How does a binder grip a patch that is part grease and part charge? This site, on a bacterial RNA-binding S4 domain-containing protein, set a helix bearing arginine, glutamine and leucine beside loops offering proline, methionine and glutamate. A partner had to cover the nonpolar groups without stranding the polar ones.

The target sequence was: MRQVIVESQEITLEALLKWSGITPTGGQAKRLIQSGMVEVNSIIETRRGRKLVPGDIVHIINTDETIQVVRR

The starting binder, a nanobody, was: EVKLVESGGGLVQPGGSLRLSCAASGSNSNMLLMGWYRQTPGKQRDLVADIFPGGSAEYGDSVKGRFTISRDNTKNTVYLQMNSLKPEDTAVYYCYGFNARGREYWGQGTQVTVSS

Predicted structure:
């Protein structure tokens, strides 16, 4: 599980995936989310604008990729 | 480093079929997206099809209904079944993918020629 540090109180799910380098582009992050391949706290999330806060766990289904959102 | 190795290209008559395969190998070869682009001389590479591990696929408009993409996640391999081939499908077909670290990879390409 890798950790992604957010400097603000929140980040959108799309921005997190782009910022963390899961996908090369925001458009690919949007596709990944809207296809139902992303879980937030073990629940499938299809909204690319889902706001994430420190402590949230993001998992990419059918991969070993899990990200914890953390605060500095 | 990851290598993408294509196979299955060749010469086929109009209306025929071909099946392309592309295997990803090497360190960190687990790909998030895999797919195919094609290029004719003097043109940009165009999306043919791509697919995520869960089966969500996208197709170029000119191939919808004729081509089917699939993948075997355990072998890091993507397949393109090309049916009802037309002369305008003649191109070099490139395997493409990126891993969950955002690194993109391209194969060397395989020639598909559709001609009488």
């Amino acid at each position: 599980m890798r950790q992604v540090i957010v400097e603000s109180q929140e980040i959108t799910l799309e921005a997190l995936l782009k910022w963390s380098g899961i996908t090369p582009t925001g458009g690919q992050a949007k596709r990944l989310i809207q296809s139902g391949m992303v879980e937030v706290n073990s629940i499938i999330e299809t909204r690319r604008g889902r706001k994430l806060v420190p402590g949230d766990i993001v998992h990419i289904i059918n991969t070993d990729e899990t990200i914890q959102v953390v605060r500095r | 480093e990851v290598k993408l190795v294509e196979s299955g290209g060749g010469l086929v008559q109009p209306g025929g079929s071909l099946r392309l395969s592309c295997a990803a190998s090497g360190s960190n070869s687990n790909m998030l997206l895999m797919g195919w682009y094609r290029q004719t001389p003097g043109k940009q590479r165009d999306l043919v099809a791509d697919i995520f591990p869960g089966g969500s696929a996208e197709y170029g408009d000119s191939v919808k209904g004729r081509f089917t993409i699939s993948r075997d996640n355990t072998k890091n391999t993507v397949y393109l079944q090309m049916n009802s081939l037309k002369p305008e499908d003649t191109a070099v077909y490139y395997c493409y993918g990126f891993n969950a670290r955002g690194r993109e990879y391209w194969g060397q390409g395989t020639q598909v020629t559709v001609s009488s």

Every structure and outcome here was a computer prediction of the interface, and none came from the bench. Residues were numbered sequentially along each chain, without an antibody numbering scheme. Each variant was made from, and compared with, the best design so far, called the parent sequence.

## Variant 1: position 54

We began in the binder's CDR2 with G54->W, where the glycine only grazed target M37 and N62. Against the parent sequence, this edit was predicted to leave a poorer binder.

The tryptophan settled on target L32 and M37. Binder L33 and D50 gained contacts with target Q28, as did binder F98 with target G21. But binder L32 lost its hold on target L32, and binder F52 and P53 left target M37. The big ring apparently displaced its own neighbours.

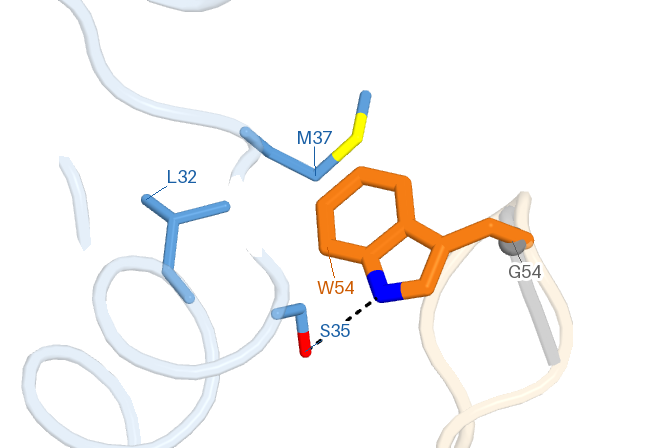
G54->W near target L32, S35 and M37, with the old binder laid onto the new pose, the old residue gray, the new orange and the target's residues blue. These views use one predicted model apiece and draw its polar contacts as dashes; a bond that most other predictions lack is treated as absent in the text.

## Variant 2: positions 50, 53 and 100

Next came D50->W and P53->Q in CDR2, with A100->M in CDR3. The aspartate had formed a salt bridge with target R31, while the proline rested on target M37 and the alanine on target E65. This mutant was expected to bind far less avidly than the parent sequence.

No reliable pose emerged. Losing the charge pair was a plausible cause, but the simultaneous edits could not be separated.

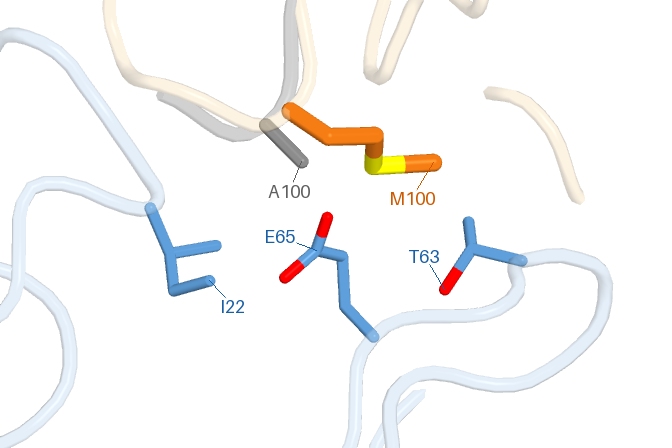
A100->M with target I22, T63 and E65, the variant laid onto the earlier design's pose.

## Variant 3: positions 32, 56 and 101

This variant combined L32->R, S56->G and R101->S. Binder L32, in CDR1, had lain against the target's own L32, and S56 had brushed target S35. Binder R101 had paired with target E65, close to the like charge of target R2. The predicted change in binding was a large decrease.

The binder's position became uncertain. Putting a charge on a nonpolar contact while removing a salt bridge could have contributed.

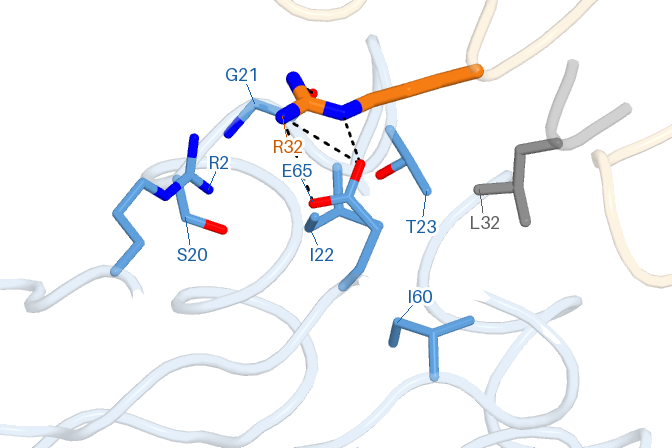
L32->R with target R2, S20, G21, I22, T23, I60 and E65.

## Variant 4: positions 33, 50 and 99

Here the edits were L33->F, D50->S and N99->E. Binder L33 had skimmed target Q28 and R31, D50 had paired with that arginine, and N99 had just reached target I22. For binding to the target, the set was predicted to be strongly detrimental.

There were no trustworthy new contacts to read. Serine lacked aspartate's charge, although either companion edit might also have hurt.

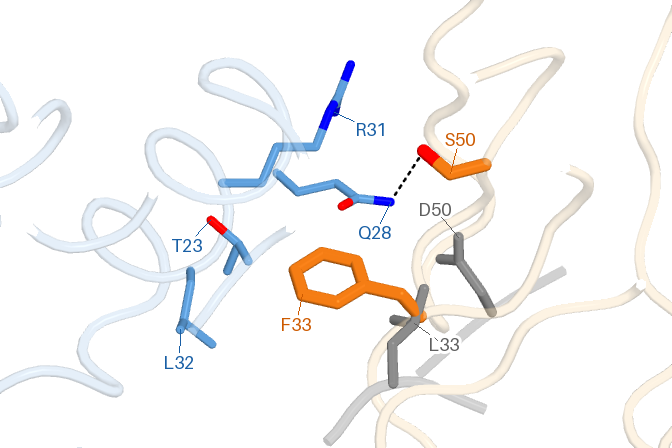
L33->F and D50->S with target T23, Q28, R31 and L32.

## Variant 5: position 50

D50->Q then changed only the binder's salt-bridge partner for target R31. Against the parent sequence, it was predicted to leave a much poorer binder.

The complex could not be placed with confidence, and this time a single edit was responsible. Glutamine could still form hydrogen bonds, but it was longer and neutral, suggesting that the arginine needed a short, negatively charged partner.

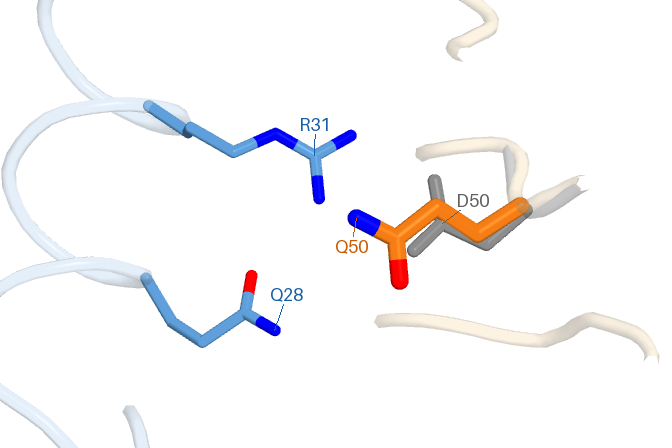
D50->Q with target Q28 and R31, the variant laid onto the earlier design's pose.

## Variant 6: positions 50, 99 and 100

D50->W returned alongside N99->V and A100->W. The old residues had supplied the bridge to target R31, a glancing contact with target I22 and packing against target E65, respectively. The mutant was expected to bind much less avidly than the parent sequence.

Its placement was unresolved. The missing carboxylate could have been enough, so we learned little about the CDR3 edits.

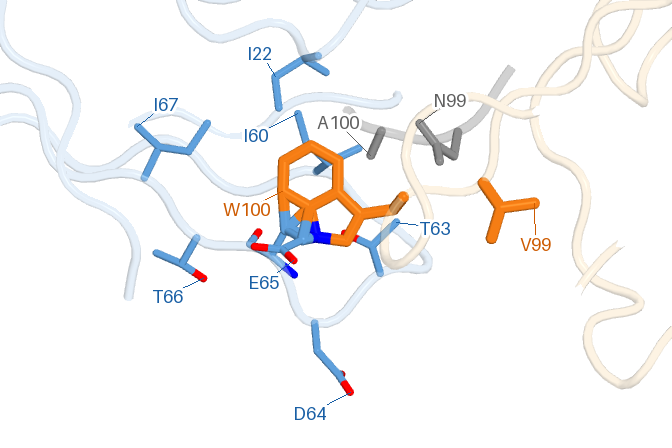
A100->W and N99->V with target I22, I60 and T63 through I67.

## Variant 7: positions 32, 50 and 54

This variant carried L32->T, D50->N and G54->Q. The leucine had met target L32, the aspartate had bridged to target R31, and the glycine had sat at the edge of target M37 and N62. Predicted binding fell sharply.

No dependable arrangement was found. Asparagine kept aspartate's shape without its charge, which fitted an electrostatic explanation, though the other edits clouded the comparison.

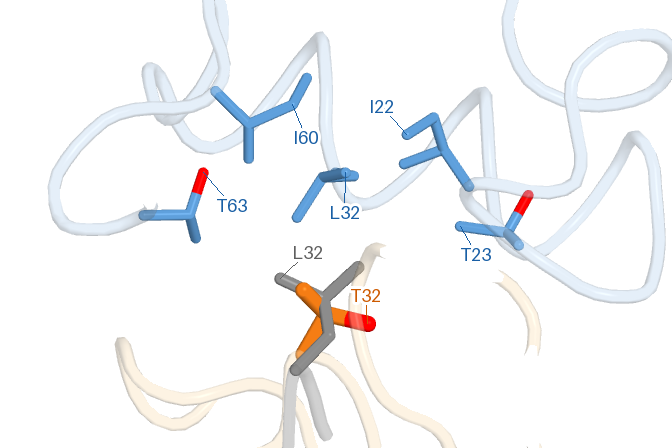
L32->T with target I22, T23, L32, I60 and T63.

## Variant 8: position 98

F98->L altered a CDR3 ring that had packed against target T23, P24 and Q28. For binding, the edit was predicted to be detrimental, though less so than the preceding set.

The pose was again uncertain. Since leucine was still hydrophobic, the likely loss was the broad, flat face with which phenylalanine spanned the target's loop and helix.

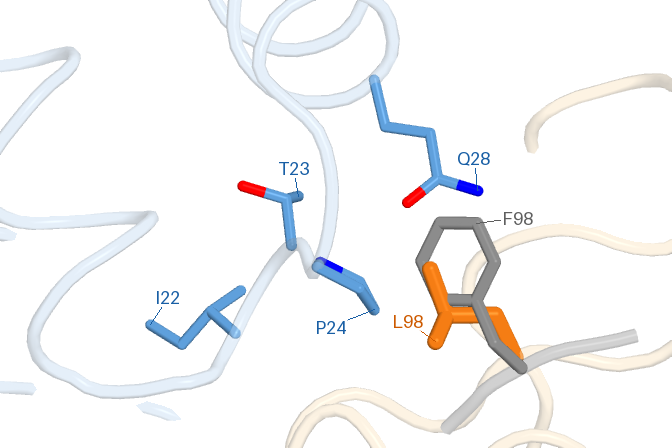
F98->L with target I22, T23, P24 and Q28.

## Variant 9: positions 53, 58 and 98

F98->L was now joined by P53->Y and E58->R. Beyond the phenylalanine's contacts, this involved the proline's packing on target M37 and the glutamate's packing and salt bridge with target R31. Against the parent sequence, the combination was predicted to leave a far poorer binder.

It yielded no convincing complex. The drop exceeded that for F98->L alone, perhaps because one arginine now faced another, perhaps because tyrosine crowded the methionine.

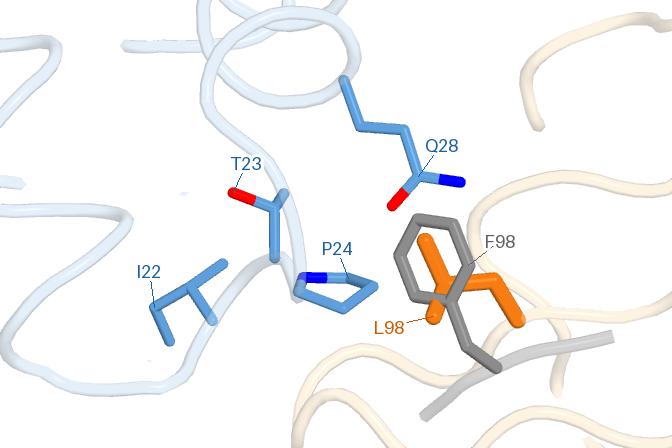
F98->L with target I22, T23, P24 and Q28.

## Variant 10: position 50

D50->Y, on its own, put an aromatic ring in place of the binder's carboxylate beside target R31. This mutant was expected to bind far less avidly than the parent sequence.

No secure pose resulted. Aromatic rings can stack on arginine, but here that apparently could not replace the charge. Small or large, every neutral replacement so far had accompanied a steep predicted loss.

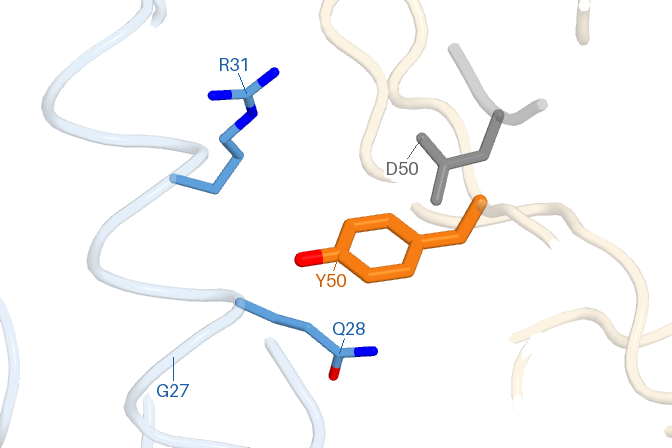
D50->Y with target G27, Q28 and R31.

## Variant 11: positions 52, 100 and 101

Then came F52->Y, A100->L and R101->Q. Binder F52, in CDR2, had lain across target R31, L32 and M37, while A100 had packed on target E65 and R101 had paired with it. The predicted change in binding was a large decrease.

With the geometry in doubt, the cause stayed open. Added bulk at either of the first two positions, or the lost charge at the third, might have mattered.

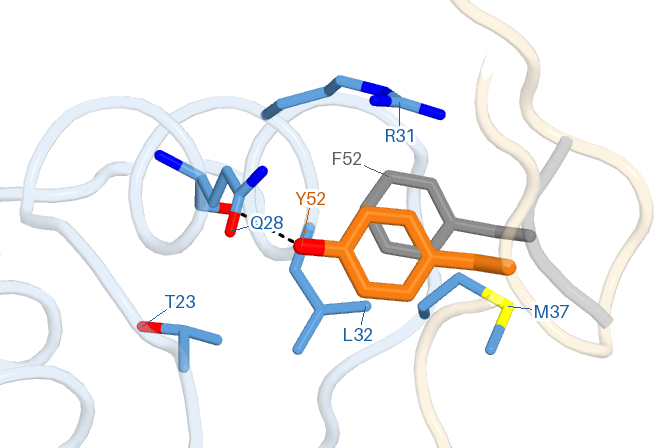
F52->Y with target T23, Q28, R31, L32 and M37.

## Variant 12: position 32

L32->Q isolated the CDR1 leucine that had nestled against target L32. For binding, it was predicted to be strongly detrimental.

The binder found no well-defined position. A polar amide probably made poor cover for a leucine, a reading consistent with the earlier variants carrying arginine or threonine here.

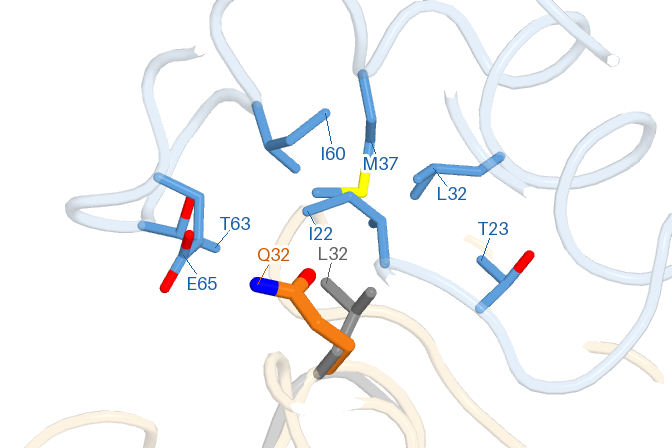
L32->Q with target I22, T23, L32, M37, I60, T63 and E65, the variant laid onto the earlier design's pose.

## Variant 13: positions 50, 100 and 104

D50->N was combined with A100->T and E104->N. The original residues had bridged to target R31, leaned on target E65 and packed against target P24, respectively. Against the parent sequence, these edits were predicted to leave a much poorer binder.

The pose was too uncertain to interpret. Removing D50 again offered an explanation, leaving the CDR3 edits unjudged.

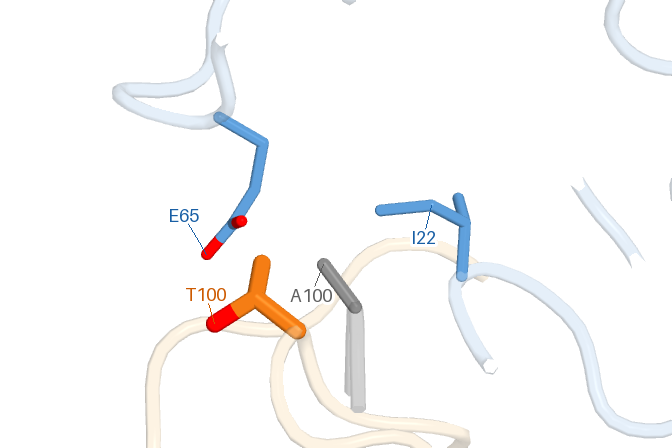
A100->T with target I22 and E65, the variant laid onto the earlier design's pose.

## Variant 14: position 52

F52->T exchanged the ring spanning target R31, L32 and M37 for a small, branched side chain. The mutant was expected to bind more avidly than the parent sequence.

Threonine kept only the contact with target M37, but the surroundings gained. Binder L33 packed on target R31, binder S56 made a backbone hydrogen bond with that arginine, and binder Y96 hydrogen-bonded to target Q28. Removing the ring probably let these neighbours approach the helix. This variant became the parent sequence.

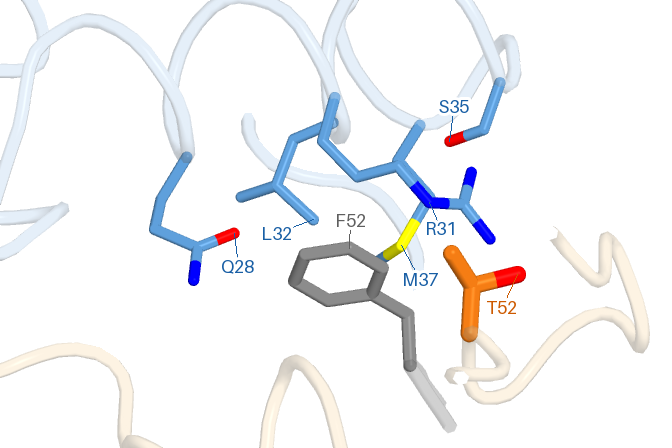
F52->T with target Q28, R31, L32, S35 and M37.

## Variant 15: position 102

On that background, G102->Y changed a CDR3 glycine whose backbone had hydrogen-bonded to the backbone of target G21 and I22. Predicted binding dropped steeply.

No credible pose remained. Such close main-chain pairing may have left no room for a ring, or required a conformation that glycine adopts most easily.

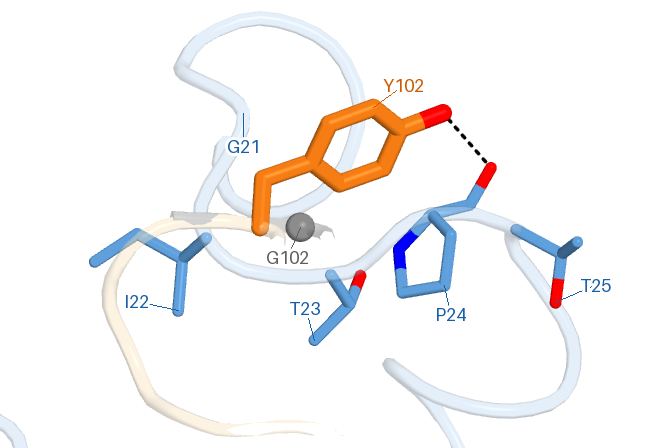
G102->Y with target G21, I22, T23, P24 and T25.

## Variant 16: positions 56, 57 and 101

S56->E and A57->L in CDR2 came with R101->T. The serine had made the backbone hydrogen bond with target R31, the alanine had grazed that residue, and binder R101 had paired with target E65 near target R2. For binding, the set was predicted to be highly detrimental.

The interface could not be modelled reliably. Larger side chains might have crowded target R31. Every variant replacing R101 had also fared badly, but that edit never came alone.

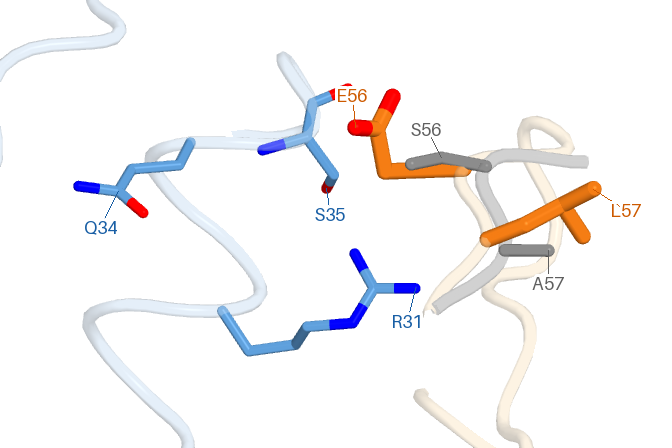
S56->E and A57->L with target R31, Q34 and S35, the variant laid onto the earlier design's pose.

## Variant 17: position 100

A100->S added a hydroxyl to the binder alanine resting on target E65. Against the parent sequence, it was predicted to leave binding essentially unchanged.

Serine kept the packing and added a hydrogen bond to target E65. That bond may merely have repaid the cost of taking both groups from water. The parent sequence stayed as it was.

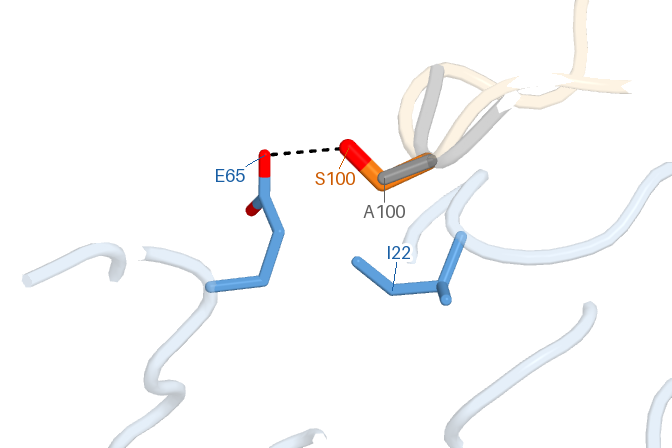
A100->S with target I22 and E65.

## Variant 18: positions 30, 53 and 100

A100->S was also tried with N30->S and P53->A. Binder N30, in CDR1, had made no lasting target contact, while P53 had touched target M37 and A100 target E65. This mutant was expected to bind more avidly than the parent sequence.

Binder S30 remained out of steady contact, and A53 still packed on target M37. S100 kept its packing and hydrogen bond with target E65 and added a backbone hydrogen bond with target R2. Since A100->S alone had been neutral in the predictions, the gain presumably required at least one companion edit, but the contacts did not reveal which. All three were carried forward.

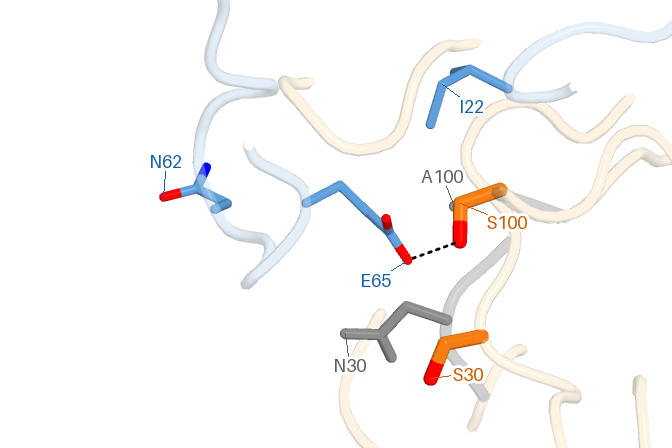
A100->S and N30->S with target I22, N62 and E65.

## What the target asked for

That last variant was the best overall, carrying N30->S, F52->T, P53->A and A100->S. It was predicted to bind far better than the starting design, with moderate confidence in its interface.

Its sequence was: EVKLVESGGGLVQPGGSLRLSCAASGSNSSMLLMGWYRQTPGKQRDLVADITAGGSAEYGDSVKGRFTISRDNTKNTVYLQMNSLKPEDTAVYYCYGFNSRGREYWGQGTQVTVSS

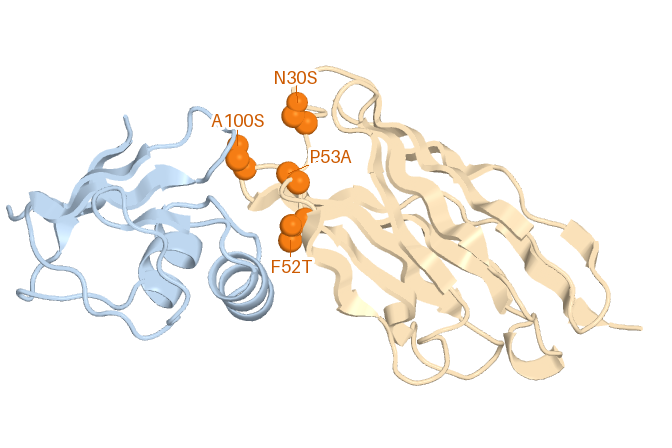
The whole final complex, with the target pale blue, the binder pale orange and the side chains differing from the start as orange spheres.

The predictions favored acidic partners for target R31: binder D50 above all, with E58 also bridging to it, though never tested alone. They favored a nonpolar leucine at binder position 32 against target L32, an aromatic ring at 98 across target T23, P24 and Q28, and glycine at 102 against the backbone of target G21 and I22.

Near target M37, they favored compact side chains, with threonine at binder position 52 and alanine or proline at 53, apparently leaving room for binder L33, S56 and Y96 to reach the helix. Beside target E65, alanine and serine both suited position 100, while larger residues appeared only in combinations that fared poorly.

The things to avoid, by these predictions, were neutralizing binder D50, making binder L32 polar, trading away the ring of F98, and putting large rings at 54 or 102.